Mutating a nanobody against bacterial prolyl oligopeptidase

The target is a bacterial prolyl oligopeptidase, possibly one domain of it: MISFAQVRIARPTNQLTKVIPFYTEGLGLPQLSSFTDHAGYSGVMVGLPGREYHLEFTQHEAGSPGAAPTKDNLLVLYIPDPTEFSKAVVRLQNLGYFPVSPENPYWQDKSFTFEDPDGWRVVLFRGTWGEVE

The starting nanobody, numbered sequentially along its chain, is: EVQLVESGGGVVQPGGSLRLSCAASGFLFSLLWMSWVRQAPGKGPEWVSYINHDGGITRYADSVKGRFTISRDNSKNTLYLQMNSLRPEDTALYYCAKPVGAGGLESFNLSSQGTLVTVSS

Structure prediction before any mutation:
């Protein structure tokens, strides 16, 4: 088994200022760090509280790939606490983000699929993985 | 299975009133914002009103403001539209819908049969 300390999931954007509030204000993920003008890039890292991984969003001054590549590129957040699940769903809608239909029908039940401003999909799932009963 | 079923439509004279209902099942209705949308004969769909998950925020199209009232009863998974002072131009097929995606609460998918409202003398 590979041993590693941290995981970073990096995504490009042409609209950092629009994308980050989806994750910070909508999902409640803390901003961990940011940088500007590093080899033409600016970026923001948002955390996943209590985890050894985070998301990074980067924008190049000459342009970045803009849209999500497919509707099947998912970040799935398992949220077993019904109150925390409801808060996240409500916050996203208060920001103007409303659920979309998932491509894989497995995500129709117990979850809502949202798109960030670039079309990257986030699934909020009420439960945990491996919970069969 | 997600289902939205409208009822309460009918034929009414100008100045009359109707109350539309939308029974929801198969999803967590109490967490979602909801909308009423209408489609008049020969025209595209027109957003009428929306309401947030608990009823604290409501909005109306200018054409119905002051005459229509949106409400919901989350204990019954039901959305309502009270329509007063009805006019011939309110004649349409009325649908309840969930707002969809990013941007504008006027984006929606119609997934139901609707209920017909006819306003005529």
């Amino acid at each position: 088994m590979i041993s590693f300390a941290q995981v970073r999931i990096a995504r490009p954007t042409n609209q950092l200022t629009k994308v980050i509030p989806f994750y910070t204000e909508g999902l409640g993920l803390p901003q961990l760090s940011s940088f500007t003008d590093h080899a033409g890039y600016s970026g923001v890292m948002v955390g996943l509280p209590g985890r050894e991984y985070h998301l990074e969003f980067t924008q190049h001054e000459a342009g970045s790939p803009g849209a999500a590549p497919t509707k099947d590129n998912l970040l799935v957040l398992y949220i077993p606490d019904p109150t925390e699940f409801s808060k996240a769903v409500v916050r996203l809608q208060n920001l103007g983000y409303f659920p979309v239909s998932p491509e894989n029908p497995y995500w129709q039940d117990k979850s809502f699929t949202f798109e960030d401003p670039d079309g990257w999909r986030v699934v909020l799932f009420r439960g945990t993985w491996g919970e069969v009963e | 299975e997600v289902q939205l079923v409208e009822s309460g439509g009918g034929v009414v004279q100008p100045g009359g009133s109707l109350r539309l209902s939308c029974a929801a099942s198969g999803f967590l209705f109490s967490l979602l914002w909801m909308s009423w949308v209408r489609q008049a004969p020969g025209k595209g769909p027109e957003w009428v009103s929306y309401i947030n998950h608990d009823g604290g925020i409501t909005r109306y199209a200018d054409s119905v403001k002051g005459r229509f009232t949106i409400s919901r009863d989350n204990s019954k998974n039901t959305l309502y539209l009270q329509m007063n002072s009805l006019r011939p131009e309110d004649t349409a097929l009325y649908y309840c819908a969930k707002p969809v995606g990013a941007g504008g609460l006027e984006s929606f998918n119609l997934s139901s049969q609707g209920t017909l409202v006819t306003v005529s003398s």

Every structure and effect described here is a computed prediction, not a measurement.

The first candidate is L31Q+G101A+G103E. In the starting design, our baseline, binder Leu31 rests against target Phe85 and Ser86, and its backbone hydrogen-bonds to target Gln93. Binder Gly101 makes a backbone-to-backbone hydrogen bond with target Phe98, while binder Gly103 has no steady contact. The predicted binding call is a large loss, and the baseline stays. No reliable pose emerges, so the contacts cannot tell us which mutation is responsible.

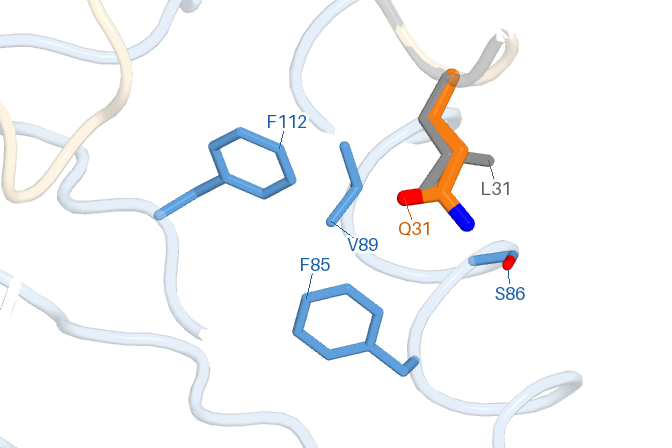
L31Q is overlaid on the baseline pose, with the old side chain gray, the new one orange, and target Phe85, Ser86, Val89 and Phe112 blue. Throughout, dashed lines are the polar contacts of just the one model drawn; the discussion ignores those that don't recur across predictions.

Next, E106K reverses the charge of binder Glu106, which has no steady contact with the target. The modelled complex is likely no different in strength from the baseline's, and the mutation is not kept. Lysine finds no partner either, which probably explains the indifference.

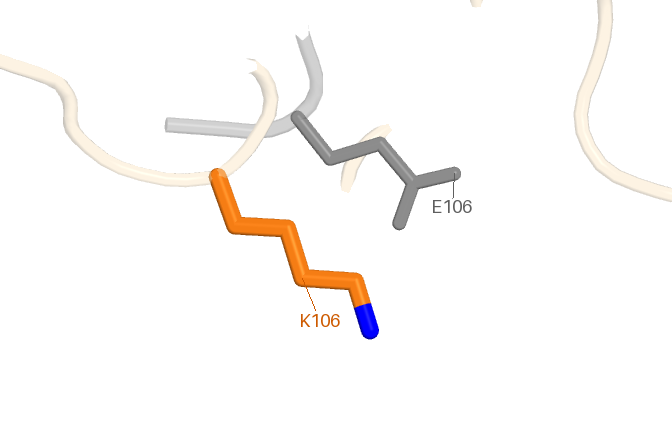
E106K is shown with no target residue close enough to draw.

Now consider W33K+H53I+G101N+L105Y. Binder Trp33 lies against target Gln93, Asn94 and Phe98, with a backbone hydrogen bond to that glutamine. Binder His53 touches target Val90, and binder Gly101 and Leu105 both engage target Phe98. This variant is predicted to bind far less tightly than the baseline and is dropped. It cannot be placed with confidence. Trading a broad aromatic ring for a flexible, charged lysine is a plausible cost, though the mutations are not separated.

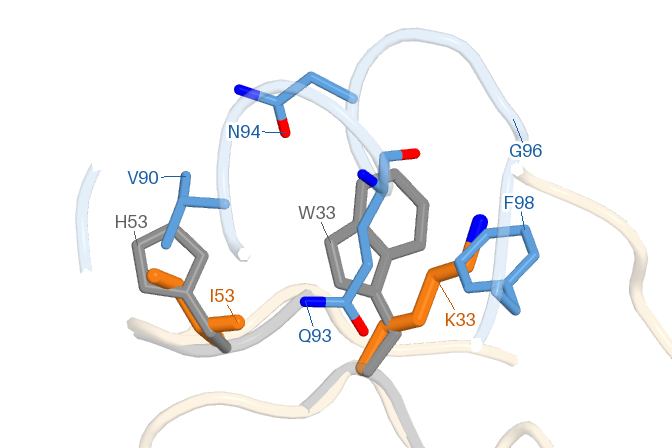
W33K and H53I are overlaid on the baseline pose beside target Val90, Gln93, Asn94 and Phe98.

V100T changes binder Val100, which only grazes target Phe98, Pro99 and Val100. Following this mutation, the binder is expected to bind about as strongly as before, so the baseline stands. Threonine keeps valine's branched shape and adds a hydroxyl that hydrogen-bonds to the backbone of target Pro99. The new bond may only repay the cost of taking that hydroxyl out of water.

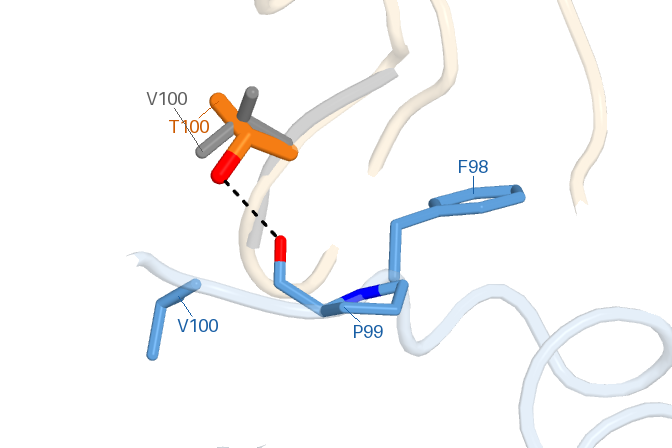
Binder V100T is shown beside target Phe98, Pro99 and Val100.

In L32I+W33L+P99L+L105F, each nonpolar residue gives way to another. Binder Leu32 sits against target Pro99 and Phe112, while binder Trp33, Pro99 and Leu105 gather around target Phe98. For this variant, the predicted strength of binding shrinks sharply, and we keep the baseline. No dependable pose is found. The result suggests that this surface needs particular shapes as well as hydrophobicity.

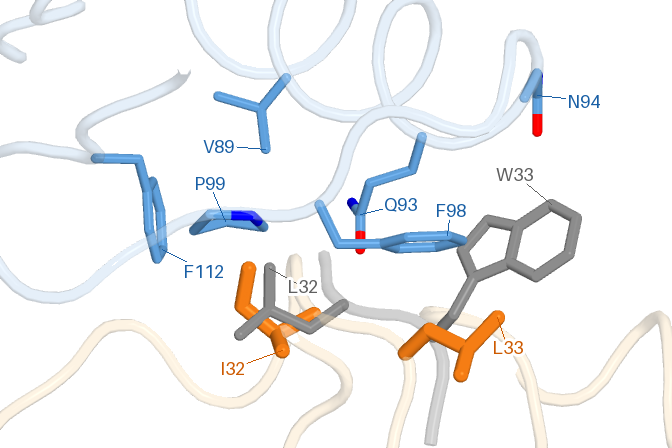
L32I and W33L are shown with target Gln93, Phe98, Pro99 and Phe112.

G101H puts a ring on binder Gly101, whose backbone pairs with that of target Phe98. The computed binding call is a loss, and glycine stays. Histidine merely brushes target Phe98, and the hydrogen bond is gone. Binder Ala102 also loses its packing against target Tyr97, as does binder Leu105 against target Phe98. A side chain here probably disturbs how the loop lies along the target.

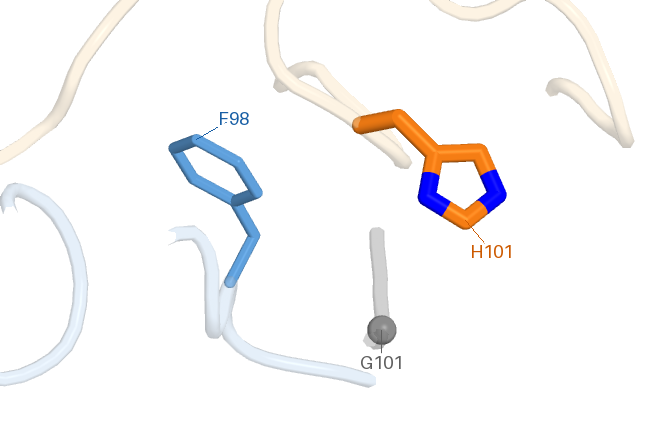
G101H is shown near target Phe98, with the old binder overlaid on the new pose.

The next candidate is S30N+I57T+V100T+A102G. Binder Ser30 and Ile57 make no lasting contact, binder Val100 skims the target, and binder Ala102 leans on target Tyr97. The modelled complex is likely about as tight as the baseline's, so none of these is adopted here. Binder Asn30 and Thr57 remain unengaged. Binder Thr100 again bonds to the backbone of target Pro99, while binder Gly102 only grazes target Gly96 and Tyr97. Either the alanine's packing matters little or the other mutations offset its loss.

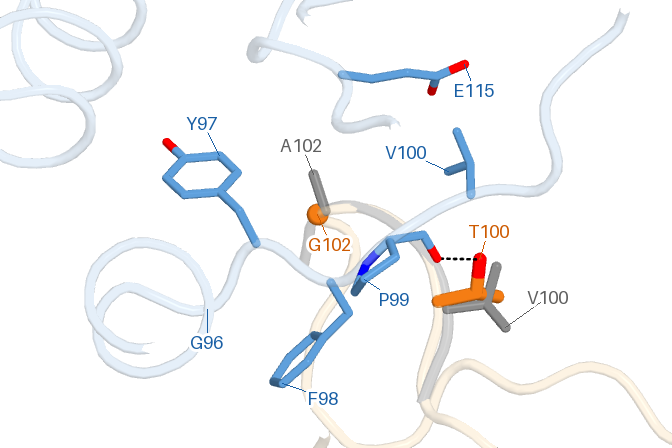
Binder V100T and A102G are shown with target Gly96, Tyr97, Phe98 and Pro99.

N109D replaces the amide of binder Asn109, which has no steady target contact, with a carboxylate. The variant is predicted to bind more tightly and becomes the baseline. Aspartate makes no steady contact either, so the contacts do not explain the gain. Longer-range electrostatics or an effect on loop shape are possibilities.

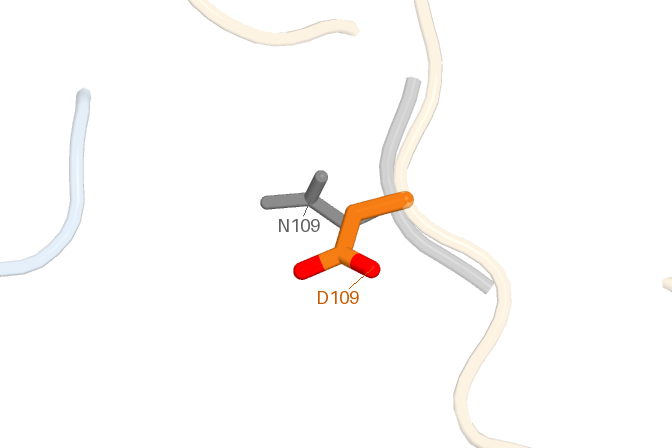
N109D is shown with no target residue near enough to include.

We turn to L28M+I57T+V100S. Binder Leu28 touches target Phe112, binder Ile57 has no steady partner, and binder Val100 lightly meets target Phe98, Pro99 and Val100. Following these mutations, the binder is expected to bind more strongly, and all three are carried forward. Binder Met28 reaches target Phe85 and Lys110 as well as Phe112, and binder Leu31 now also contacts target Phe112. Binder Thr57 and Ser100 add no contacts. Methionine's long, flexible chain suits aromatic surfaces and is a likely contributor, although it is not tested alone.

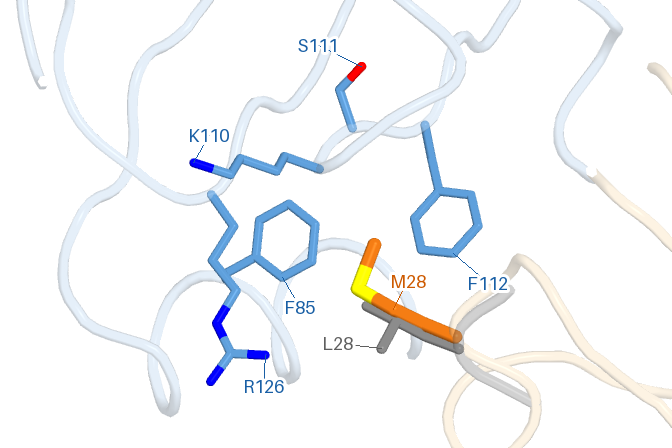
L28M is shown with target Phe85, Lys110, Ser111 and Phe112.

G104P places a rigid ring at binder Gly104, which just brushes target Gly96 and Phe98. The predicted strength of binding persists at about the same level, and the baseline is unchanged. Proline settles against target Phe98, binder Val2 picks up target Gln108, and binder Met28 picks up target Ser111. However, binder Ala102 and Leu105 lose their packing against target Tyr97 and Phe98, respectively. The gains and losses may cancel.

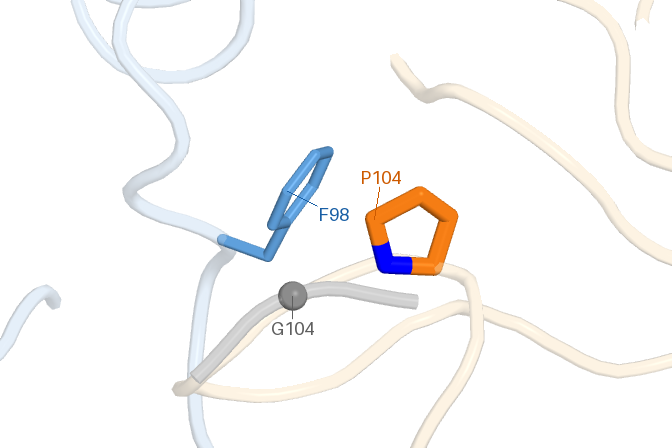
G104P is shown beside target Phe98, with the old binder overlaid on the new pose.

Now take L31Y+W33N+H53S. Binder Leu31 contacts target Phe85, Ser86 and Phe112, binder Trp33 covers target Gln93 and Phe98, and binder His53 meets target Val90. The predicted binding call is a large loss, so the candidate is set aside. Its placement is too uncertain to read contacts from. Tyrosine may crowd the leucine's site, while the smaller, polar asparagine and serine would cover less nonpolar surface.

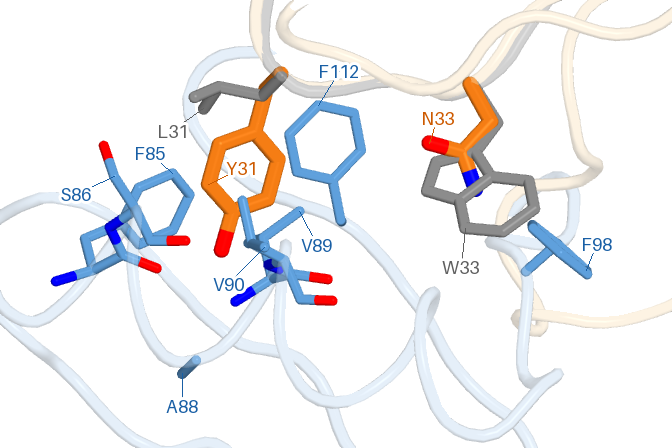
L31Y and W33N are overlaid on the baseline pose near target Phe85, Ser86, Phe98 and Phe112.

G56S+T58I+A102R+G104P alters two binder residues without steady contacts, Gly56 and Thr58. It also changes binder Ala102, which touches target Tyr97, and binder Gly104, which skims target Gly96 and Phe98. The modelled complex is likely tighter, and this becomes the baseline. Binder Arg102 keeps the contact with target Tyr97, binder Pro104 takes over from Leu105 against target Phe98, and binder Ser100 gains a hydrogen bond to the backbone of target Pro99. Binder Ser56 and Ile58 stay unengaged. Since G104P alone is neutral, the gain appears to need at least one of its companions. Perhaps arginine's long chain can reach the tyrosine ring from a proline-containing loop where alanine cannot.

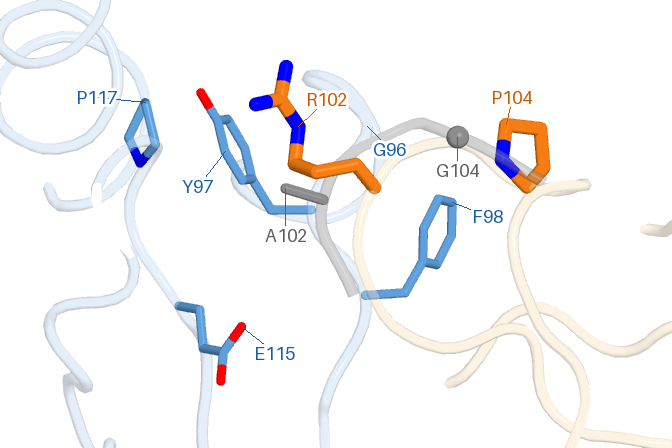
A102R and G104P are shown with target Gly96, Tyr97, Phe98 and Glu115.

G101A+R102A+G103T+P104F rewrites a stretch of that loop. In the baseline, binder Gly101 and Gly103 form backbone-to-backbone hydrogen bonds with target Phe98 and Gly96, while binder Arg102 and Pro104 rest on target Tyr97 and Phe98, respectively. The variant is predicted to bind far less tightly and is discarded. Binder Phe104 still contacts target Phe98, but binder Ala101 only grazes the target, and binder Ala102 and Thr103 have no steady contact. Both backbone bonds vanish, along with the bond from binder Ser100. The glycines may allow a close approach or a backbone shape that other residues hinder.

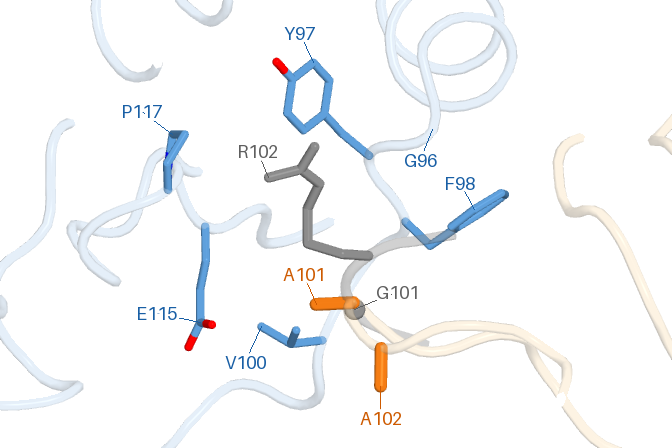
G101A and R102A are shown with target Gly96, Tyr97, Phe98 and Val100.

M28D+L31Q+S100K+R102Y involves two parts of the interface. Binder Met28 and Leu31 share target Phe85 and Phe112, binder Ser100 bonds to target Pro99, and binder Arg102 lies against target Tyr97. Following these mutations, the binder is expected to bind much more weakly, and the baseline holds. No trustworthy pose results. Charged or polar groups probably suit the two phenylalanines poorly, but L31Q is again mixed with other mutations, so its own share is unknown.

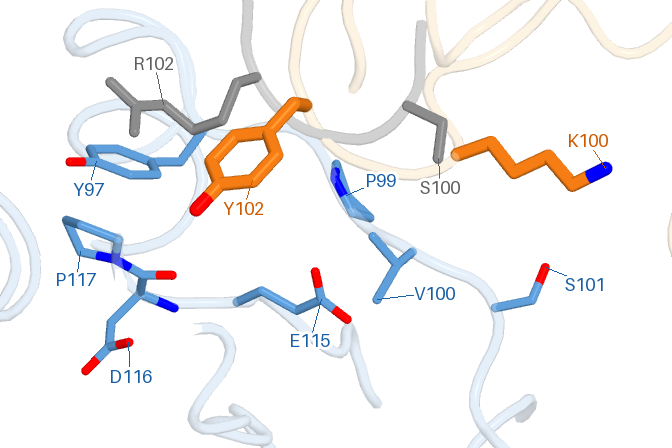
R102Y and S100K are overlaid on the baseline pose near target Tyr97, Pro99, Val100 and Glu115.

G101N gives an amide side chain to binder Gly101, the backbone partner of target Phe98. For this variant, the computed strength of binding shrinks, and glycine is retained. Asparagine preserves that backbone bond and even adds packing against target Val100. Yet binder Ser100 and Gly103 lose their hydrogen bonds to target Pro99 and Gly96. As with histidine, a side chain here seems to unsettle the neighbouring contacts.

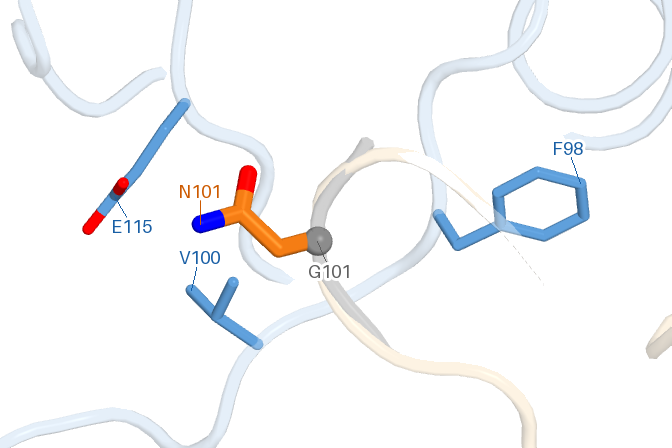
G101N is shown with target Phe98, Val100 and Glu115.

E106K is now tried on the current baseline, where binder Glu106 still lacks a steady partner. The predicted binding call is essentially no change, and glutamate stays. Lysine again makes no lasting contact, suggesting that charge matters little at this position.

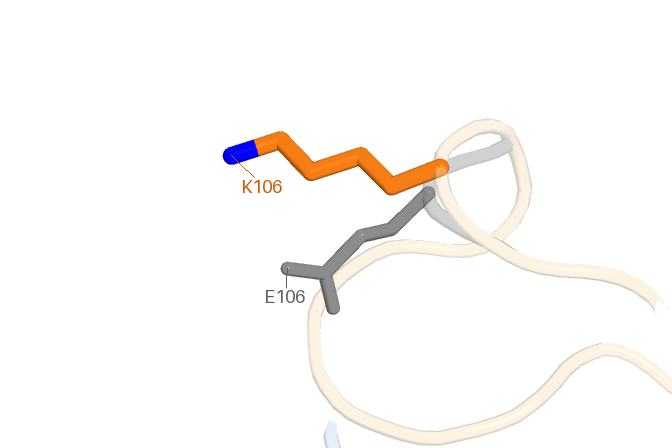
E106K is shown without target residues, as none lies close enough.

The best design overall carries L28M+G56S+I57T+T58I+V100S+A102R+G104P+N109D. Its interface is modelled with confidence, and it is predicted to bind far better than the starting nanobody.

Its sequence is: EVQLVESGGGVVQPGGSLRLSCAASGFMFSLLWMSWVRQAPGKGPEWVSYINHDGSTIRYADSVKGRFTISRDNSKNTLYLQMNSLRPEDTALYYCAKPSGRGPLESFDLSSQGTLVTVSS

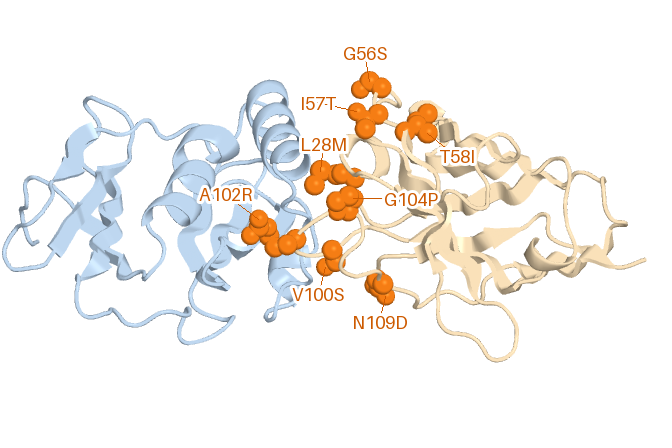
The whole final complex shows the target in pale blue and the binder in pale orange, with side chains that differ from the start as orange spheres.

The predictions favor a binder that covers the target's aromatic rings and pairs with its loop backbone. Around target Phe85 and Phe112, they favor nonpolar, unringed side chains: binder Met28, Leu31 and Leu32. Binder Trp33 supplies a broad ring against target Gln93 and Phe98, binder His53 covers target Val90, and binder Pro99 and Pro104 add to the packing around target Phe98. Every candidate that replaces binder Leu31 or Trp33 fares far worse, though always with other mutations present.

Along target Gly96 to Pro99, the favored binder loop has a small hydroxyl side chain at 100, glycines at 101 and 103 for backbone hydrogen bonds, and arginine at 102 against target Tyr97. The evidence is clearest for binder Gly101, where both single replacements weaken predicted binding. Binder Asp109 is also favored, for reasons the contacts do not reveal. The predictions argue against any of the side chains tried at binder position 101 and, less directly, against adding polar groups to the nonpolar contacts or reshaping several of them at once.